The binder covers a mostly helical face of a phosphoribulokinase/uridine kinase domain-containing protein from Planococcus. Leucine, valine, alanine and aromatic side chains form a nonpolar patch there, bordered by charged residues and loops.

Target sequence: MNNLNKPITIAIAGVSGGGKTALTTHLATHTNNAKALFFDDYDLDGPDDVLEWINRGANSHEWNLEPFVADFMELLKQPLEYIFLDYPFAYQHTQMKEFIDLAVFIETPLDLALARRVSRDFQNSSGEEIVAQVNHYASHGRRAYLNMIETIQPDSDLLVDGTLTIESLADHIMEKGGEYHRGRT

Starting design, a 70-residue minibinder with three helices: SELTEDEQERVLKNLQRELRPILRKRYGESFDELFGDLFDFFDRLAANPGERFEKMARVLRIMIDYVESQ

Co-folded model of the target and the binder:
Amino acid sequence: MNNLNKPITIAIAGVSGGGKTALTTHLATHTNNAKALFFDDYDLDGPDDVLEWINRGANSHEWNLEPFVADFMELLKQPLEYIFLDYPFAYQHTQMKEFIDLAVFIETPLDLALARRVSRDFQNSSGEEIVAQVNHYASHGRRAYLNMIETIQPDSDLLVDGTLTIESLADHIMEKGGEYHRGRT
Amino acid sequence: SELTEDEQERVLKNLQRELRPILRKRYGESFDELFGDLFDFFDRLAANPGERFEKMARVLRIMIDYVESQ
């Protein structure tokens, strides 16, 4: 059983297609007493046009995270050792920064991220909008990446190589999470 | 502008032949692990593209242009 202290909250950021969701899911399913939240599951109050928001510099404070924070607060009522967040902002957003103990950034080459997105979209899509989806990703992926490199990556505690296996990334994160957990006791 | 299935397959295979070496040069020994499943999927799709021919050809062109710009 975990101790009576709050769980260790680990936030995982990176570009779309970079492995965040797969890694977060893997961590939550292979770690005892752990749960995950996924930022993209929420329809948050924020910019009317996400692509235009990316082009303006992707300021995180344009989003109101209240529904995400509310679910996070419900998880804190459970006797968890870890909470994993598929979450893009590291320590930038004031509504979440106080709750995050370790901010991880996955460094994934953009052409690999695009390839992973294409593979997923062709396998899962009816095919009706795949060209538009891929074109929008290709057109805005570099800008989104540069925004993250300028603000989120430097704010992160741990950088991991997105070309490695999910198991390798998870092992590295849990090794660091364990050091952090022990240092807090 | 109507292509036979053999012509469609050739177009799609030619686009893959354009894309594959760019990624292989960039990723070296890691190429097969990182992209092998993707190209296996594209090979199967090219053999019988059906109504997805136009979409696959356009996506491959977008990928080539994107990867070359990196």

All structures and outcomes described here are computed, and none comes from an experiment. Residues numbered up to 70 belong to the binder, and those above 100 to the target. Each variant is compared with its parent, the best design at that point.

## Variant 1

Ser30→Arg + Asp37→Glu alters two helix 2 residues that have no lasting contact with the target. The variant is predicted to bind more tightly and becomes the parent. Arg30 hydrogen-bonds to Thr163, including its backbone, while Glu37 stays unengaged. Arginine's reach probably explains the gain, although neither substitution is tested alone.

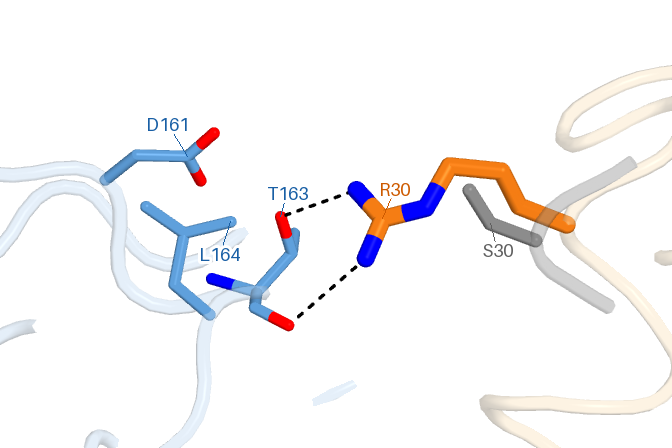
Ser30→Arg near target Asp161, Thr163 and Leu164, with the old side chain gray, the new one orange and target residues blue. Dashes in these pictures mark polar contacts in a single prediction; the text follows the consensus of the predictions, so the two can differ.

## Variant 2

Leu45→Phe + Tyr66→Arg replaces a helix 2 leucine resting on Phe122 and a helix 3 tyrosine lying against Leu110, Leu114 and Ala138. The pair is predicted to be very harmful. No reliable complex emerges, but placing a charge against nonpolar residues is a plausible cause.

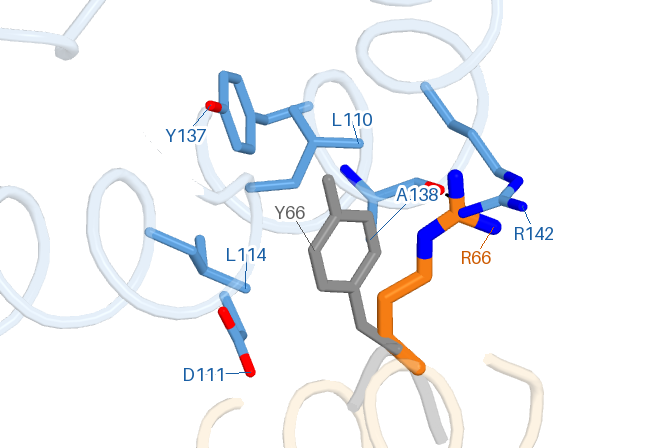
Tyr66→Arg among target Leu110, Leu114, Ala138 and Arg142.

## Variant 3

In Leu34→Thr + Gln70→Leu, the original helix 2 leucine touches Leu112 and Thr163, and the terminal glutamine only grazes Leu110 and Arg142. This variant underperforms in silico. Leu70 reaches Leu110 and Asp111, but Thr34 retains only Leu112. A smaller, more polar residue at 34 may cost more than the terminus gains.

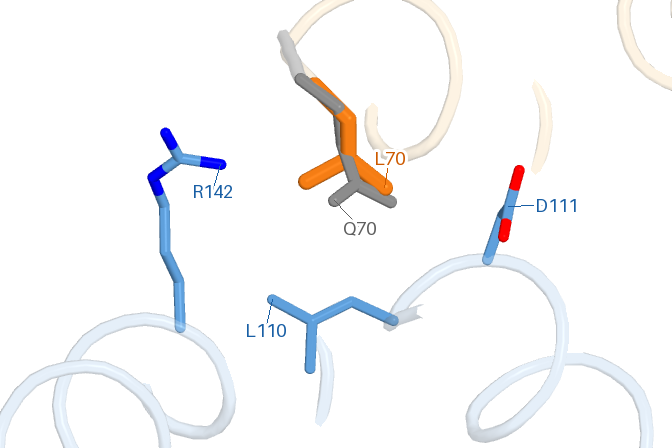
Gln70→Leu beside target Leu110, Asp111 and Arg142.

## Variant 4

Leu45→Met + Tyr66→Arg again changes the leucine on Phe122 and the tyrosine on Leu110, Leu114 and Ala138. The design is predicted to bind far more weakly, and its placement is uncertain. Arg66, shared with variant 2, is the likelier culprit, though both variants also lose Leu45.

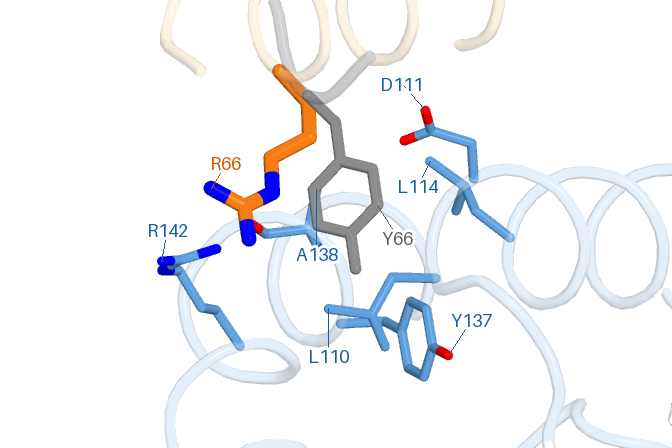
Tyr66→Arg with target Leu110, Asp111, Leu114 and Tyr137.

## Variant 5

Lys55→Ala + Tyr66→Val shortens two helix 3 side chains: the lysine touching Ile130 and Val131, and the tyrosine touching Leu110, Leu114 and Ala138. The variant outperforms the parent in silico, and both substitutions are kept. Ala55 stays on Ile130, Val66 meets Leu110, Asp111 and Tyr137, and binder Arg52 gains a hydrogen bond to the Gln123 backbone. Smaller side chains may let the helix settle more favorably.

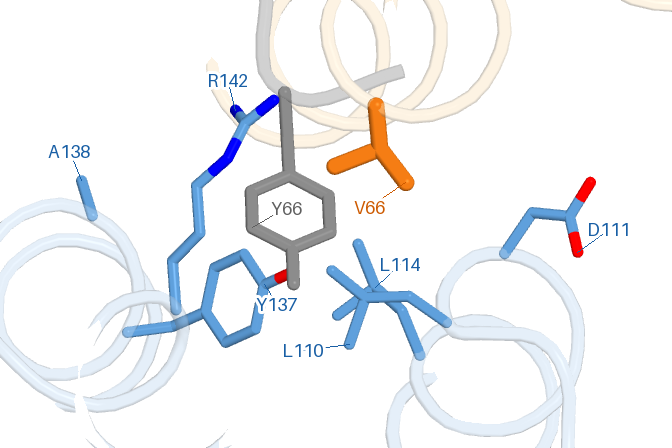
Tyr66→Val among target Leu110, Asp111, Leu114 and Tyr137.

## Variant 6

Leu34→Val + Arg58→Met changes the leucine on Leu112 and a helix 3 arginine that lies along Val134 and hydrogen-bonds to Asn135. Much weaker binding is predicted, with no dependable arrangement of the two chains. Valine's shorter reach and methionine's inability to replace that hydrogen bond could each contribute.

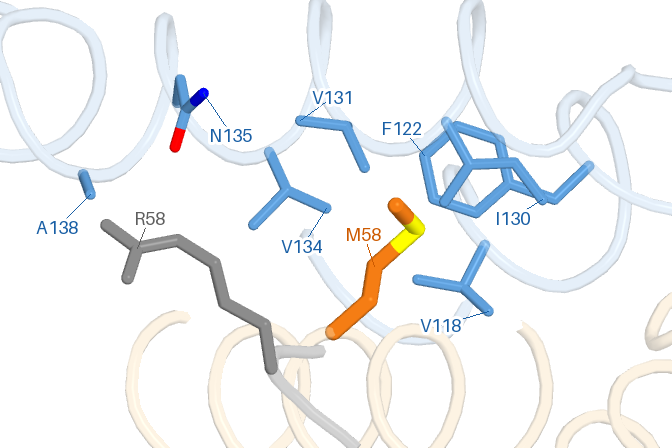
Arg58→Met, overlaid on the parent's pose, near target Val131, Val134 and Asn135.

## Variant 7

Val67→Ser replaces a helix 3 valine that sits against Asp111. The substitution is predicted to be helpful and is carried forward. Ser67 keeps the contact and adds a hydrogen bond, while binder Tyr27 regains a contact with Pro109 lost in variant 5. A hydroxyl probably suits the carboxylate better than a methyl group does.

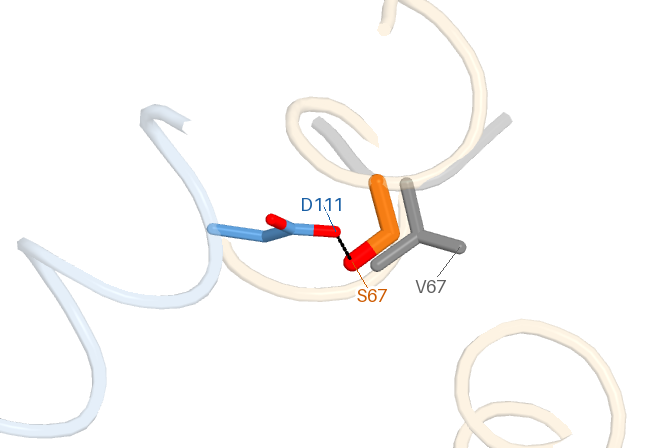
Val67→Ser next to target Asp111.

## Variant 8

Val59→Leu + Ile62→Phe enlarges two central helix 3 residues. Val59 contacts Val118, Phe122 and Val134, and Ile62 contacts Val134 and Tyr137. The variant is predicted to bind more weakly. Leu59 adds Ile130 and Phe62 adds Leu114 and Ala138, but binder Glu51 and Arg52 lose hydrogen bonds to the backbones of Gly127 and Phe122. Extra bulk may displace the start of the helix.

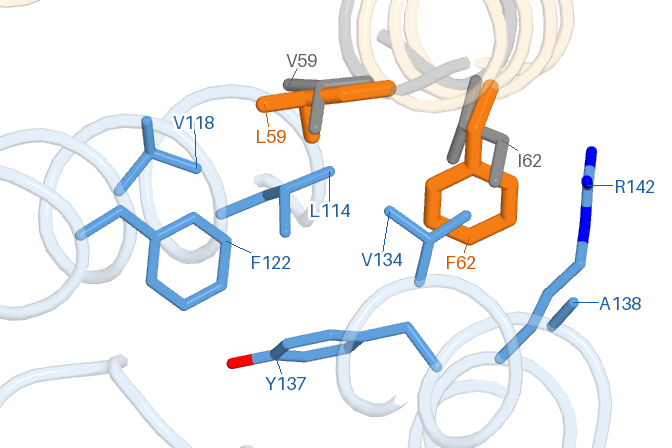
Val59→Leu + Ile62→Phe against target Leu114, Val118, Phe122, Val134 and Tyr137.

## Variant 9

Arg58→His changes only the arginine that contacts Val134 and Asn135. In silico, it underperforms. His58 still hydrogen-bonds to Asn135 but leaves Val134, and Glu51 and Arg52 lose contacts with the target loop at Ser126 and Gly127. Arginine's long aliphatic stem therefore seems to matter alongside its polar tip.

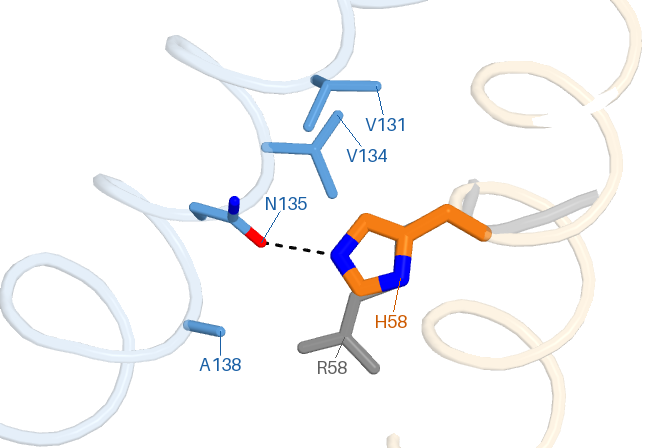
Arg58→His near target Val131, Val134, Asn135 and Ala138.

## Variant 10

Ser69→Asp + Gln70→Leu alters the C-terminus, where serine hydrogen-bonds to Arg142 and glutamine to the Leu110 backbone. Together they are predicted to be harmful. Asp69 forms a salt bridge with Arg142, and Leu70 touches Leu110 and Asp111 without the backbone bond. That loss, with Arg52 leaving Ser126 and Gly127, may outweigh the new charge pair.

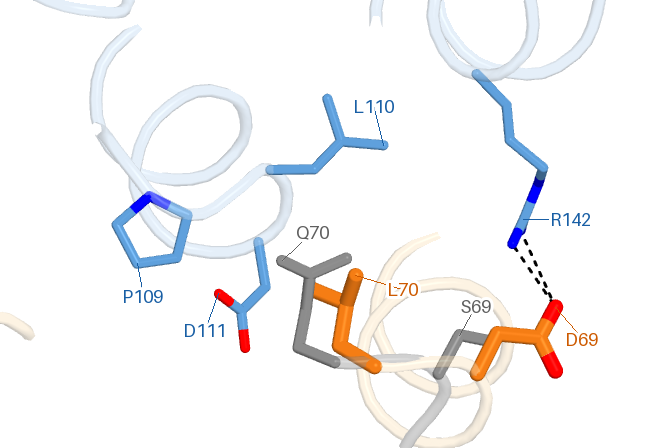
Ser69→Asp + Gln70→Leu beside target Pro109, Leu110, Asp111 and Arg142.

## Variant 11

Arg58→Glu + Val66→Tyr reverses the charge facing Val134 and Asn135, and restores tyrosine where valine touches Leu110, Asp111, Tyr137 and Arg142. The result is predicted to bind more weakly. Glu58 scarcely reaches Asn135, Tyr66 misses Tyr137, and binder Asp65 and Ser69 lose their bonds to Arg142. The ring may disturb that polar cluster, though losing Arg58 could suffice.

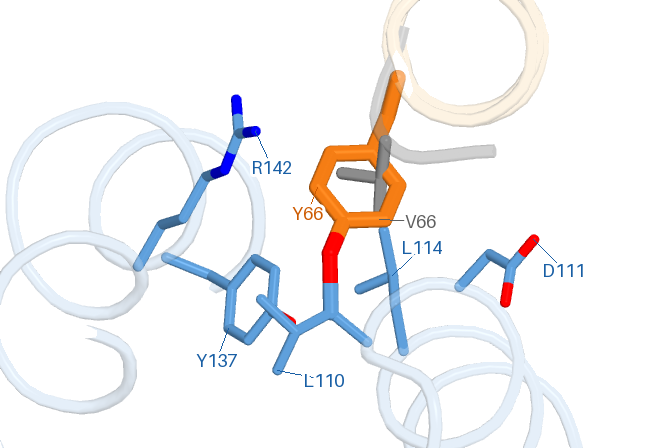
Val66→Tyr among target Leu110, Asp111, Tyr137 and Arg142.

## Variant 12

Tyr27→Phe + Arg30→Asp changes a helix 1 tyrosine that rests on Pro109 and hydrogen-bonds to Asp111, plus the arginine bonded to Thr163. The variant underperforms severely in silico and yields no trustworthy complex. Phenylalanine lacks the hydroxyl and aspartate lacks arginine's length and donor groups, so both polar attachments are probably lost.

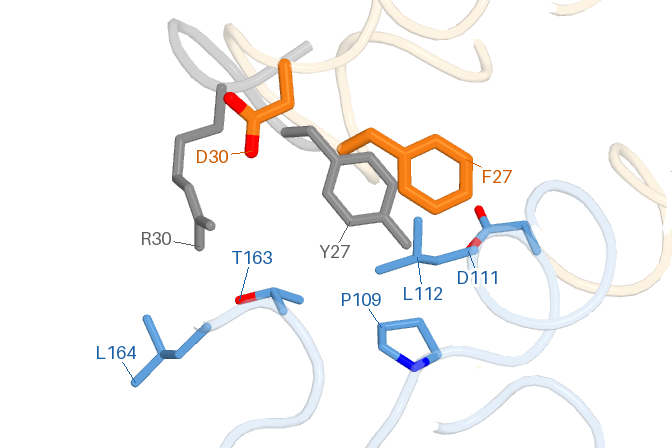
Tyr27→Phe + Arg30→Asp, overlaid on the parent's pose, near target Pro109, Asp111 and Thr163.

## Variant 13

Glu37→Asn + Phe42→Leu affects helix 2, where the glutamate just brushes Ser119 and the phenylalanine touches Val118. The pair is predicted to be harmless but brings no gain, so the parent stays. Asn37 remains marginal, and Leu42 makes no persistent contact. Binder Leu38, Phe41 and Val59 also cover Val118, which may make this ring dispensable.

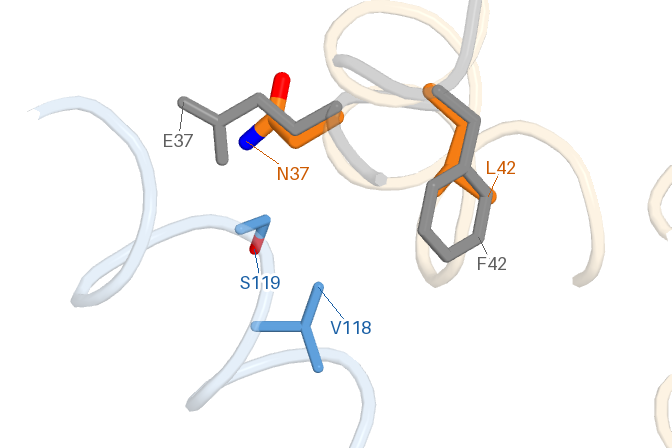
Glu37→Asn + Phe42→Leu near target Val118 and Ser119.

## Variant 14

Asp65→Glu lengthens a helix 3 residue that forms a salt bridge with Arg142. The variant is predicted to bind more weakly. The bridge survives, but Val66 loses Arg142, Glu51 its bond to Gly127, and Arg52 its contact with Ser126. Accommodating the extra methylene may shift the helix.

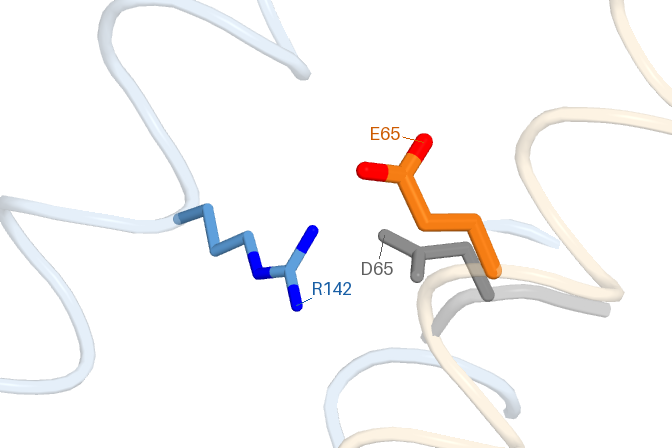
Asp65→Glu facing target Arg142.

## Variant 15

Arg52→His + Ala55→Asn alters the start of helix 3. Arg52 hydrogen-bonds to the backbones of Phe122, Gln123 and Ser125, and Ala55 sits against Gly127 and Ile130. The combination is predicted to be strongly harmful. Asn55 bonds to the Gly127 backbone, but His52 only skims Gly127, and binder Phe41 and Arg44 lose Gln123. Removal of arginine's backbone bonds is a likely cause.

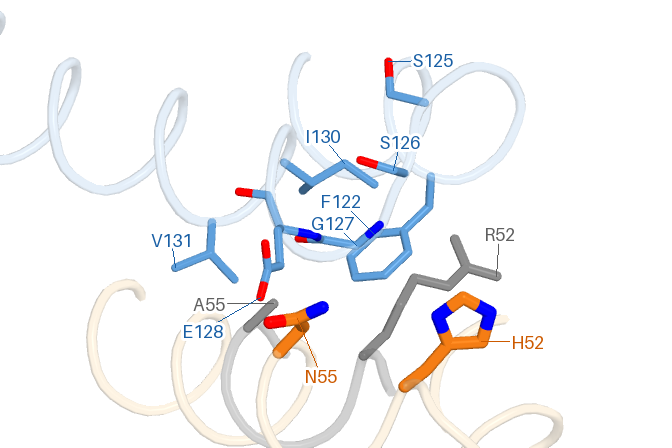
Arg52→His + Ala55→Asn by target Phe122, Ser125, Gly127 and Ile130.

## Variant 16

Glu37→Gln + Met63→Phe replaces the glutamate near Ser119 and a helix 3 methionine lying on Leu114 and Ala115. This design underperforms the parent in silico. Gln37 is unengaged and Phe63 adds Val118, while Phe41 loses Val118 and Gln123 and Arg44 loses its bond to Gln123. The rigid ring may crowd helix 2 away.

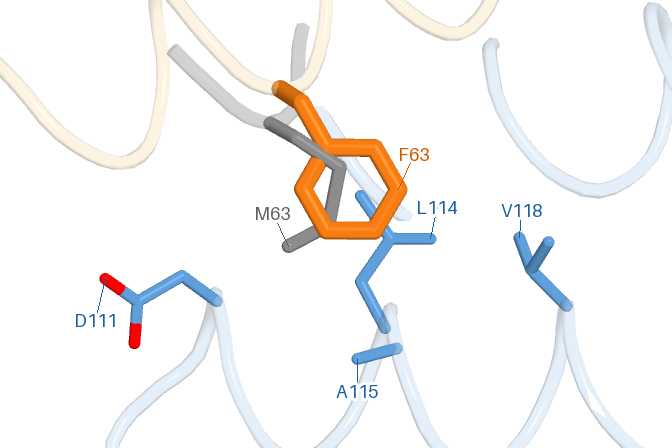
Met63→Phe against target Asp111, Leu114, Ala115 and Val118.

## Variant 17

Ala55→Val + Ile62→Ala enlarges the residue on Gly127 and Ile130 and trims the one on Val134 and Tyr137. Binding is predicted to be far weaker. Val55 adds Phe122 and Val131, Ala62 hardly reaches the target, and Leu38 and Phe41 leave Val118. Crowding at one position and a cavity at the other could both be responsible.

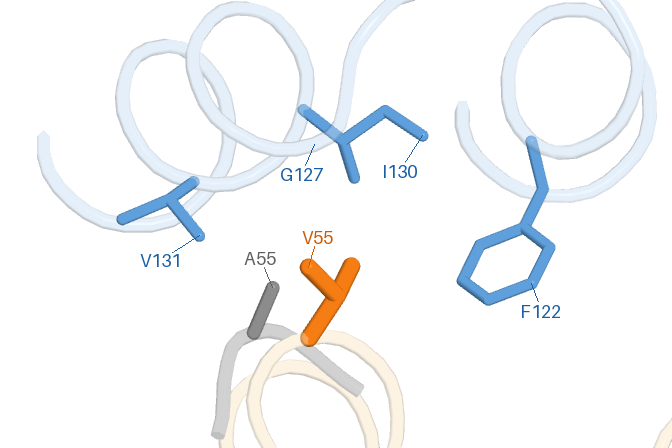
Ala55→Val among target Phe122, Gly127, Ile130 and Val131.

## Variant 18

Val59→Tyr + Ser67→Asn changes the valine on Val118, Phe122 and Val134 and the serine bonded to Asp111. In silico, the variant underperforms by a wide margin. Asn67 keeps a hydrogen bond to Asp111. Tyr59 reaches Leu114 and the Ala115 backbone but abandons Phe122 and Val134, and Asp65 loses its salt bridge. As in variant 8, a larger residue at 59 appears to fit poorly.

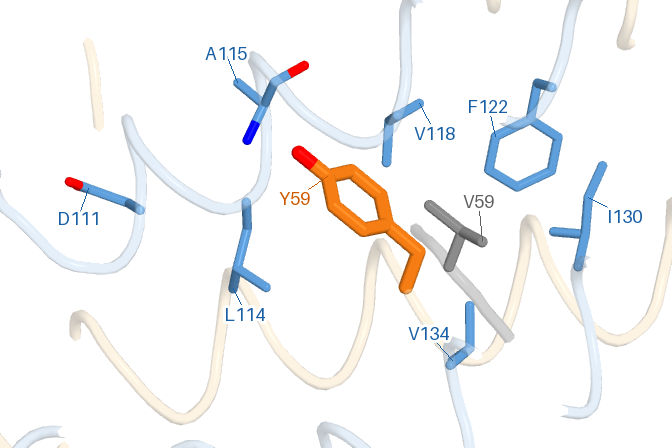
Val59→Tyr among target Leu114, Ala115, Val118, Phe122 and Val134.

## The final design and the target's preferences

Variant 7 is the best design overall and is predicted to bind far more tightly than the start. It carries Ser30→Arg + Asp37→Glu + Lys55→Ala + Tyr66→Val + Val67→Ser.

Final sequence: SELTEDEQERVLKNLQRELRPILRKRYGERFDELFGELFDFFDRLAANPGERFEAMARVLRIMIDVSESQ

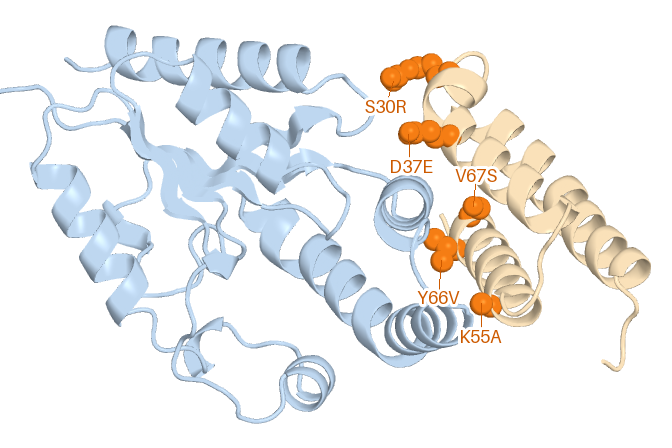
The final complex, with the target pale blue, the binder pale orange and side chains that differ from the start as orange spheres.

The predictions favor a nonpolar center of modest side chains on helix 3. Ala55, Val59, Ile62, Met63 and Val66 cover the target's helices, supported by Leu34, Phe35, Leu38 and Phe41 on helix 2. Positions 37 and 42 tolerate some change.

Around that center, they favor polar residues of suitable reach. Arg26, Tyr27 and Ser67 engage Asp111, Arg30 reaches Thr163, and Arg52 bonds to the backbone around Gln123. Arg58 spans Val134 and Asn135, Asp65 and Ser69 meet Arg142, and Gln70 bonds to the Leu110 backbone. The preferences for Ser67, Arg58 and Asp65 rest on single substitutions, while the others are inferred from paired changes or modelled contacts.

The predictions argue against added bulk at 55, 59, 62 and 63, alanine at 62, arginine at 66, a smaller residue at 34, and removal of the hydrogen-bond donors at 27, 30 and 52. A new local contact is generally not favored when it comes with the loss of polar bonds at the rim.